Q: A glutamate on one loop of this target, a nucleotidyltransferase from Gammaproteobacteria, sits among aromatic rings and an arginine of a nanobody binder.

The target is: MNANPDRWKQRLQNLIKAQQRLKRACAQESYSELELAGLVQTFEFSFELTWKTLKDLLEFEGFDVASPRSVFRTALEAKHLSSEQCEIMLEALIKRNLLAHTYDESNVLEAQSLILESFSPVIEQITQSLESKSLETKH

The starting nanobody is: QLQLVESGGGLVQAGGSLRLSCTASGSTRRMGWFRQGPGKEREFVAVIWIGFGFEYYVDSVKGRFTISRDNAKNTLYLQMNSLKSEDTAVYYCAAVPPGLDVSFYWGKGTRVTVSS

A model of the two together, with the target as the first chain:
């Protein structure tokens, strides 16, 4: 047995659940300091599942990818992402990494804005696209 | 600075329809509707991401309410069909302008009363 064709589809189910939680978190009218931290953690979880689901799909297709950056660039080349989606996800990678190493009020406010206004809707686009691919390759 | 002006509220019988409008004075990244029923806290109804076009609705209005936008008029709409008495509320237009501030700016609200 070479590759498990269901691995990326199994991870996709977790991504769908995580994306729904992130979208619900974006429906709040305002955020306390604790709620903001929760938004960031919810984003980080959804982001992790997004690039790992893409990684599993690319490996199923025969690509050899390891890092989030190589996953996003290879997904663009393989036409799983648009140029805009790839650019936004590479920015999301930078912000995720920045937050993991430093706390800074301006970085947190910028990340909150980008999560709510850019990263969440792009993760939704990617999730919907992967759902469509999952239905096309049903076994 | 961003100003939001709602219109279209009124009295309607259960099962009826209304369309709310909200005109924004400037650019927005995300717009939506919230509502406050008698004796209740303000609650989320629907939101649309400008540019992306994704919509999100509270479960109680899915299939009955449709959020949409006319980009040329910078106007947000809420089409409300199959109205129920529990939809009675003041409906507030909300929007997030460009920049780092993610707080909603609010309209003054428009009253919707659904009678049986």
């Amino acid at each position: 047995m070479n590759a498990n064709p269901d691995r990326w589809k199994q991870r996709l189910q977790n991504l769908i659940k995580a994306q729904q939680r992130l979208k619900r978190a974006c429906a709040q009218e305002s955020y306390s300091e604790l709620e903001l931290a929760g938004l960031v953690q919810t984003f980080e979880f959804s982001f992790e599942l997004t690039w790992k689901t893409l990684k599993d799909l690319l490996e199923f297709e025969g690509f050899d990818v390891a890092s989030p950056r190589s996953v996003f660039r290879t997904a663009l080349e393989a036409k799983h992402l648009s140029s805009e989606q790839c650019e936004i996800m590479l920015e999301a990678l930078i912000k995720r990494n920045l937050l993991a190493h430093t706390y800074d009020e301006s970085n947190v406010l910028e990340a909150q804005s980008l999560i709510l206004e850019s990263f969440s809707p792009v993760i939704e686009q990617i999730t919907q696209s992967l759902e469509s691919k999952s239905l096309e390759t049903k076994h | 600075q961003l100003q939001l002006v709602e219109s279209g509220g009124g009295l309607v019988q259960a099962g009826g329809s209304l369309r709310l409008s909200c005109t924004a004075s400037g650019s927005t990244r995300r717009m939506g509707w919230f509502r406050q029923g008698p004796g209740k806290e303000r609650e989320f109804v629907a939101v649309i991401w400008i540019g992306f076009g994704f919509e999100y609705y509270v479960d109680s209005v899915k299939g009955r309410f449709t959020i949409s936008r006319d980009n040329a008029k910078n106007t947000l709409y809420l089409q409300m069909n199959s109205l129920k008495s529990e939809d009675t509320a003041v409906y507030y237009c909300a929007a997030v302008p460009p920049g780092l501030d993610v707080s909603f700016y609010w309209g003054k609200g428009t009253r919707v009363t659904v009678s049986s």

How should I read the comparisons between its variants?

A: Every structure and binding effect here is computed, and none is measured. Each variant carries one swap in the binder and is compared with the template, the best design so far. Numbering runs sequentially along each chain, without an antibody scheme.

Q: Binder Arg29 hydrogen-bonds to target Ser113 and rests against Glu117. Does Arg29→Ser improve affinity?

A: No, predicted affinity drops sharply, and the binder has no reliable placement. Serine is probably too short to reach those partners, and it removes a positive charge beside the glutamate.

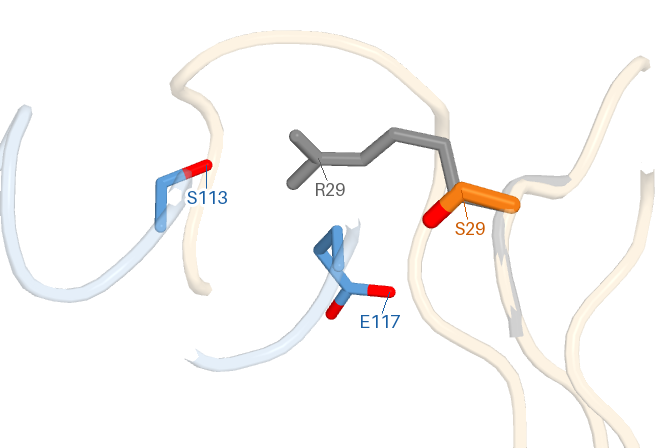
Arg29→Ser laid onto the template's pose, with the old side chain gray, the new one orange, and target Ser113 and Glu117 blue. Here and below, any dashes link polar atoms that lie close in one sampled model; the text follows the consensus of the predictions, so the two can differ.

Q: Binder Val102 nestles against target Gln112, Ser113 and Leu116. Does Val102→Gln tend to improve or spoil binding?

A: It is predicted to spoil it badly, leaving no dependable pose. A longer, polar side chain likely fits poorly where compact valine meets the leucine.

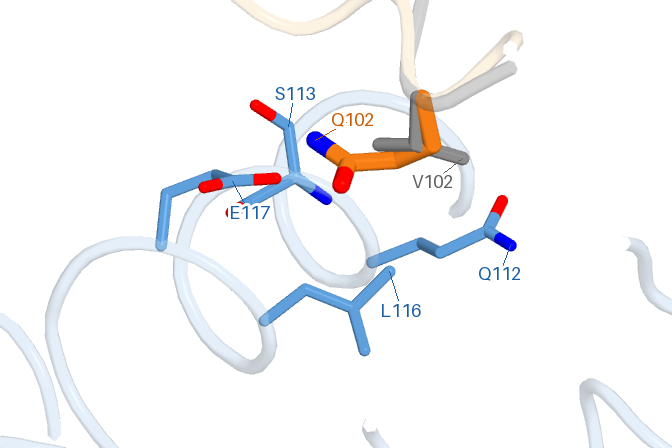
Val102→Gln on the template's pose, beside target Gln112, Ser113, Leu116 and Glu117.

Q: Binder Arg30 lies along target Glu117, forms a salt bridge with it, and hydrogen-bonds to the backbone of Cys26. What's the binding outcome of Arg30→Leu?

A: A large predicted reduction, with the docking uncertain. Leucine can supply neither the salt bridge nor the hydrogen bond, which plausibly explains the loss.

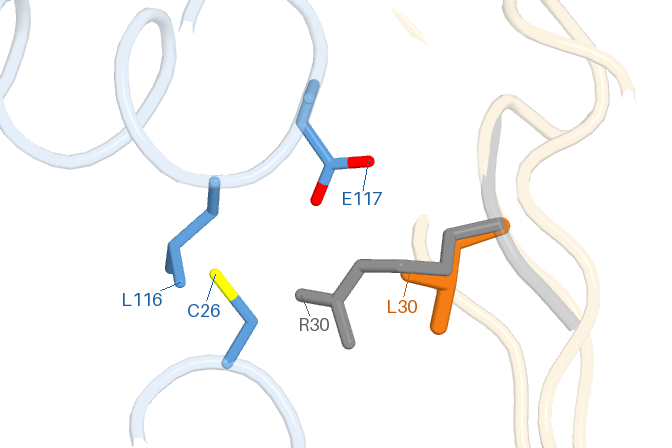
Arg30→Leu on the template's pose, beside target Cys26, Leu116 and Glu117.

Q: Binder Trp49 touches target Cys26, Glu117 and Pro121 and hydrogen-bonds to the backbone of Leu116. Is the binder worse than the template after Trp49→Met?

A: Yes, it is predicted to bind far worse, and its contacts cannot be trusted. Methionine stays hydrophobic, but probably cannot replace the broad ring and its NH donor.

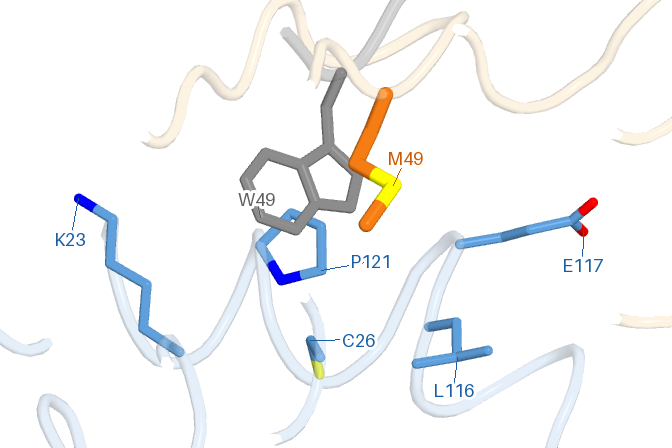
Trp49→Met with target Lys23, Cys26, Leu116, Glu117 and Pro121.

Q: Binder Phe54 leans on target Pro121, Glu124 and Gln125. Does Phe54→His improve affinity?

A: No, computed affinity falls steeply, and no clear binding mode emerges. Histidine keeps a ring but is more polar, so this spot may prefer a nonpolar side chain.

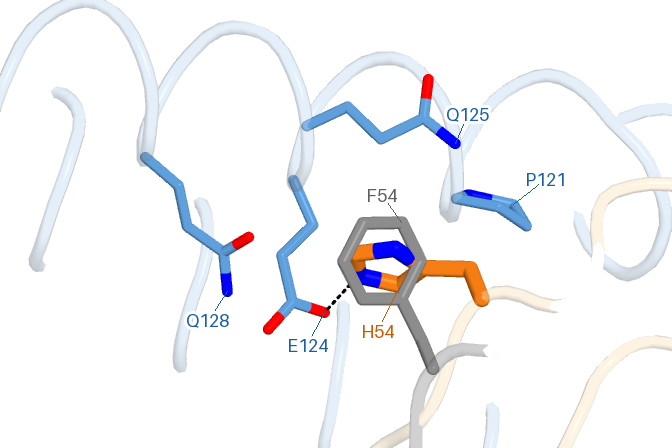
Phe54→His with target Pro121, Glu124, Gln125 and Gln128.

Q: Back at binder Val102, against target Gln112, Ser113 and Leu116, does Val102→Asn tend to help or harm binding?

A: It is expected to harm it greatly, with no settled pose. Asparagine is nearer valine's size than glutamine is, which suggests that polarity is a problem for both.

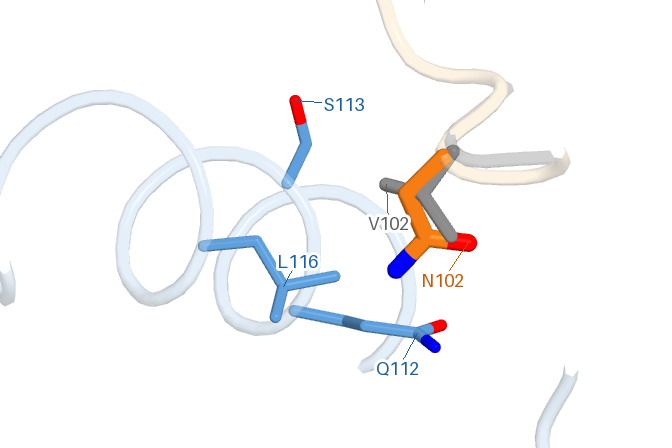
Val102→Asn on the template's pose, beside target Gln112, Ser113 and Leu116.

Q: Binder Phe52 covers target Ser118, Pro121 and Val122. What does Phe52→Asp do to binding?

A: It brings a large predicted reduction, and the binder cannot be placed reliably. Aspartate would cover less of this mostly nonpolar patch and probably pay to shed water there.

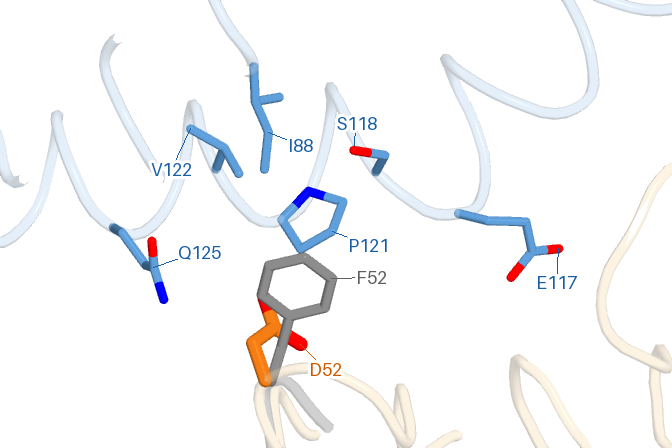
Phe52→Asp on the template's pose, near target Ile88, Ser118, Pro121 and Val122.

Q: Binder Phe104 sits against target Glu29, the loop glutamate. Does Phe104→Arg make a worse binder than the template?

A: Yes, far worse in the prediction, with no trustworthy pose. Opposite charge alone seems a poor substitute for the ring's packing.

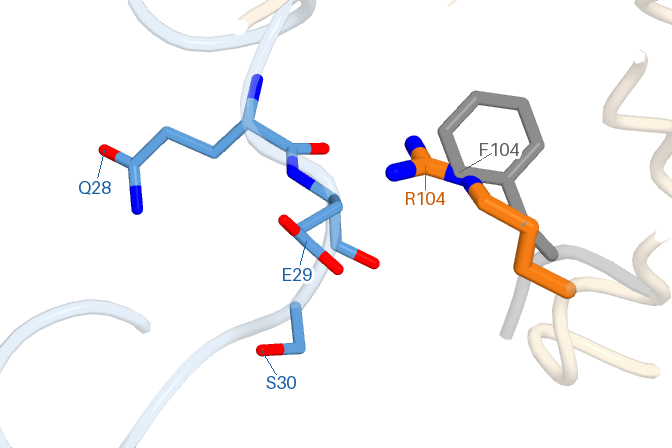
Phe104→Arg on the template's pose, beside target Gln28, Glu29 and Ser30.

Q: Phe104→Tyr keeps the binder ring that meets target Glu29. Does it improve affinity?

A: No, modelled affinity drops heavily, and the complex is uncertain. The added hydroxyl may be hard to accommodate, but the contacts don't explain so large a loss.

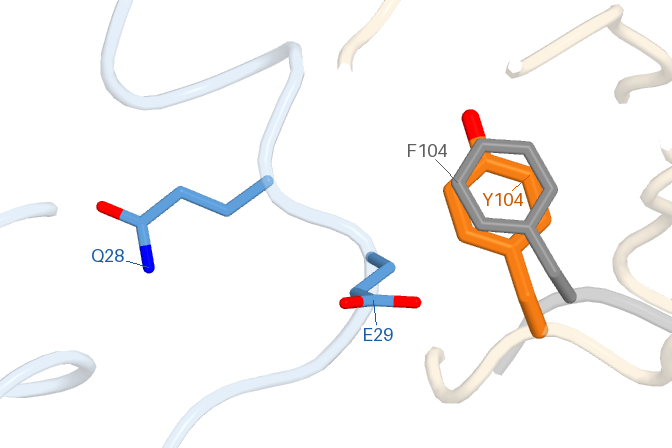
Phe104→Tyr with target Gln28 and Glu29.

Q: Does Phe54→Lys, replacing the binder ring on target Pro121, Glu124 and Gln125, tend to improve or spoil binding?

A: It is predicted to spoil it severely, and no convincing pose remains despite the nearby glutamate. Together with histidine, this suggests that nonpolar contact matters more here than charge pairing.

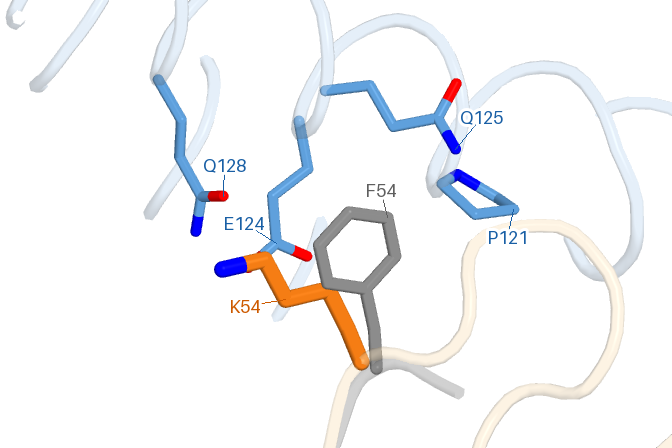
Phe54→Lys on the template's pose, beside target Pro121, Glu124, Gln125 and Gln128.

Q: What's the outcome of Phe52→Ser, where the binder ring meets target Ser118, Pro121 and Val122?

A: A large reduction in computed binding, again without a dependable placement. Serine is neutral, so aspartate's charge is probably not the whole story: both swaps remove a broad hydrophobic surface.

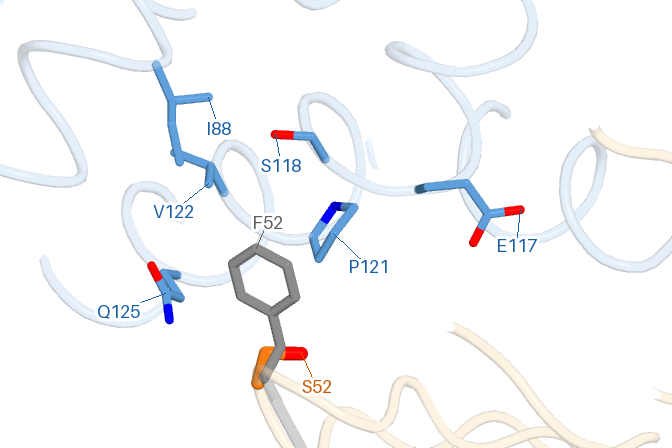
Phe52→Ser on the template's pose, near target Ile88, Ser118, Pro121 and Val122.

Q: Binder Gly51 makes no consistent contact with the target. Is the binder worse than the template after Gly51→Arg?

A: No, it is predicted to bind far better, and this variant becomes the template. Arg51 forms a salt bridge with target Glu84. Elsewhere, binder Phe104 gains contact with target Gln28 and a backbone-to-backbone hydrogen bond with Glu29. The long side chain likely helps by reaching an unused charge without sacrificing an existing contact.

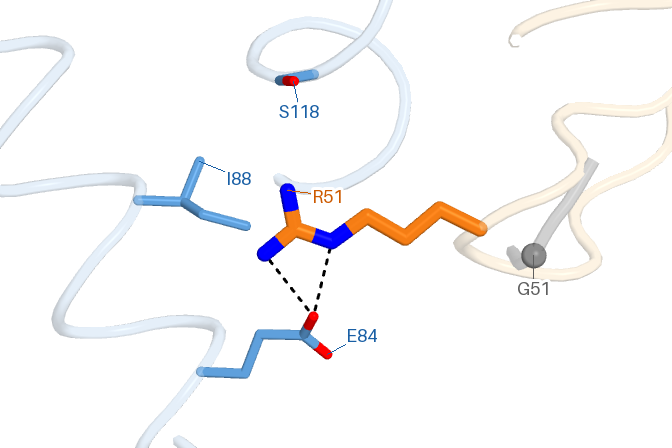
Gly51→Arg with target Glu84, Ile88 and Ser118.

Q: Binder Tyr56 lies across target Lys23, Arg24 and Ala27. Does Tyr56→Trp improve affinity?

A: No, predicted affinity is about steady, so the template keeps tyrosine. Tryptophan touches target Lys23 and Cys26, while binder Phe52 picks up target Glu84. This looks like an even trade of contacts.

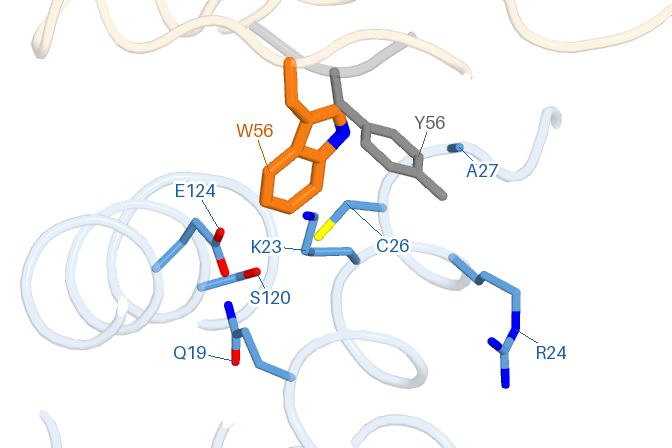
Tyr56→Trp near target Lys23, Arg24, Cys26 and Ala27.

Q: In the present template, binder Phe54 touches only target Glu124. Does Phe54→Val tend to improve or spoil binding?

A: It is predicted to improve it, and Val54 joins Arg51 in the template. Valine meets target Pro121 and Gln125 as well as Glu124. A compact nonpolar group probably sits more snugly on this helix while avoiding the polarity of histidine or lysine, though those variants lack Arg51 and are not an exact comparison.

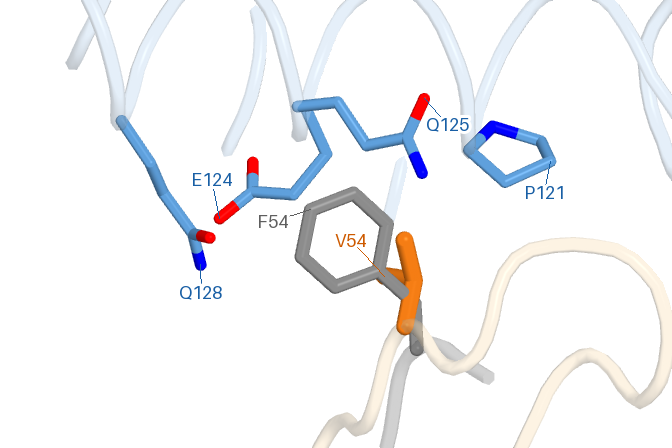
Phe54→Val with target Pro121, Glu124, Gln125 and Gln128.

Q: Binder Phe52 now contacts target Ile88, Ser118, Pro121 and Val122, and its backbone hydrogen-bonds to Gln125. What's the binding outcome of Phe52→Arg?

A: A large predicted reduction, leaving the pose unresolved. Arginine has bulk, yet fares badly like aspartate and serine, so the patch appears to need hydrophobic character.

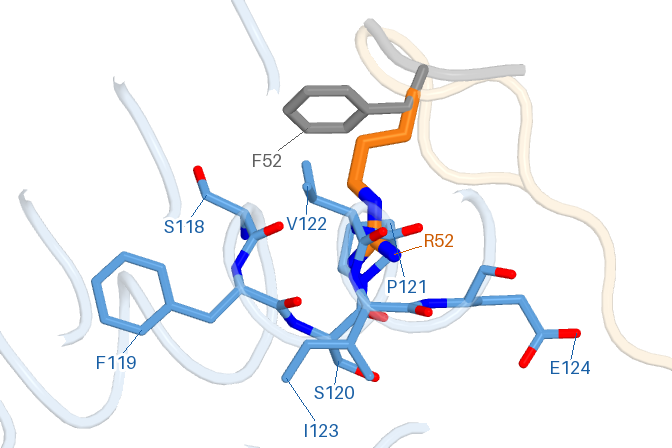
Phe52→Arg on the template's pose, near target Ser118, Pro121 and Val122.

Q: Binder Phe104 now rests on target Gln28 and Glu29. With Arg51 and Val54 in place, is Phe104→Arg worse than the template?

A: Yes, it is predicted to bind worse, though this time it holds a pose. Arg104 hydrogen-bonds to the backbone of target Cys26, Gln28 and Glu29. Binder Phe52 gains packing against target Gln125, binder Val102 trades target Tyr31 for Gln112, and binder Gly99 loses its backbone hydrogen bond to target Ser113. The new bonds apparently don't repay the lost ring and the shifts nearby, and phenylalanine stays.

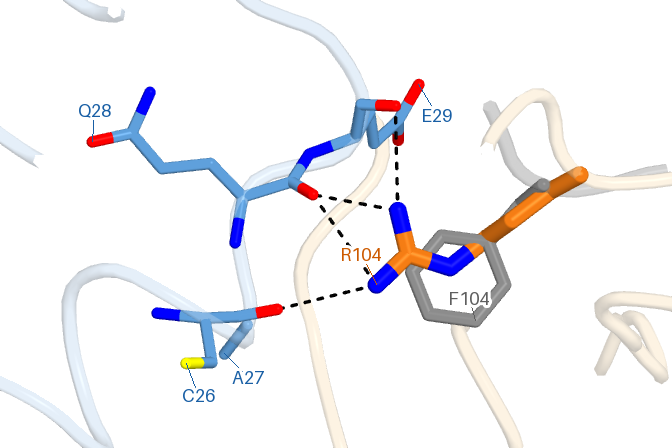
Phe104→Arg with target Cys26, Ala27, Gln28 and Glu29.

Q: Binder Leu100 touches target Glu110. Does Leu100→His improve affinity?

A: No, computed affinity is roughly unchanged, and leucine stays. Histidine touches the same glutamate, suggesting that this contact is less particular about chemistry.

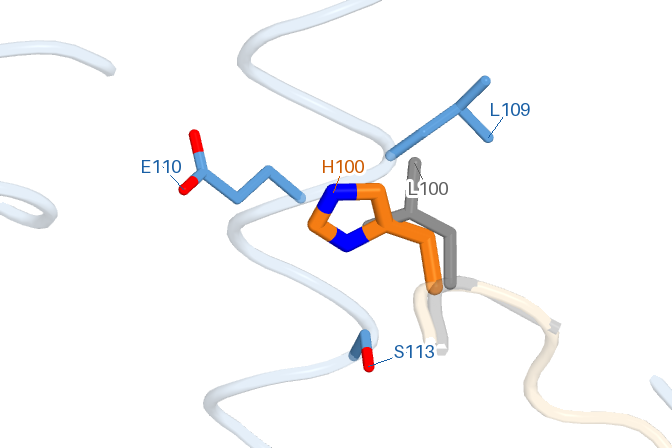
Leu100→His with target Leu109, Glu110 and Ser113.

Q: Which variant ranks best overall?

A: Gly51→Arg/Phe54→Val, which is predicted to bind far better than the start and has a confidently modelled interface.

Its sequence is: QLQLVESGGGLVQAGGSLRLSCTASGSTRRMGWFRQGPGKEREFVAVIWIRFGVEYYVDSVKGRFTISRDNAKNTLYLQMNSLKSEDTAVYYCAAVPPGLDVSFYWGKGTRVTVSS

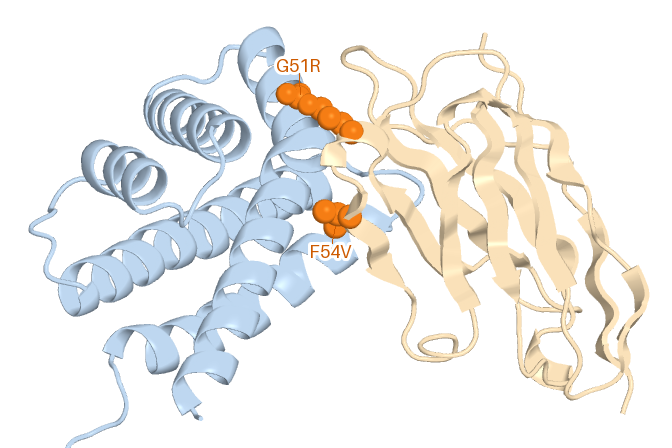
The whole final complex, with the target pale blue, the binder pale orange, and the Gly51→Arg/Phe54→Val side chains as orange spheres.

Q: What does this target want from a binder?

A: The predictions favor hydrophobic cover around target Pro121, supplied by the binder's Trp49, Phe52 and a nonpolar residue at 54, where valine outranks phenylalanine once Arg51 is present. They also favor binder arginines at the surrounding glutamates: Arg29 and Arg30 at target Glu117, and Arg51 at target Glu84.

Binder position 102 does best with a small nonpolar valine against target Leu116, and 104 with plain phenylalanine against the Gln28 and Glu29 loop. Binder Phe34, Arg42 and Trp106 also meet target Glu29, but no variant tests them. Binder positions 56 and 100 each tolerate the alternative tried.

The predictions argue against shortening the arginines at 29 and 30, giving up the ring at 49, or putting polar or charged groups at 52, 54, 102 or 104, even beside an opposite charge. Added charge pays off here where it reaches a free partner and leaves the existing packing in place.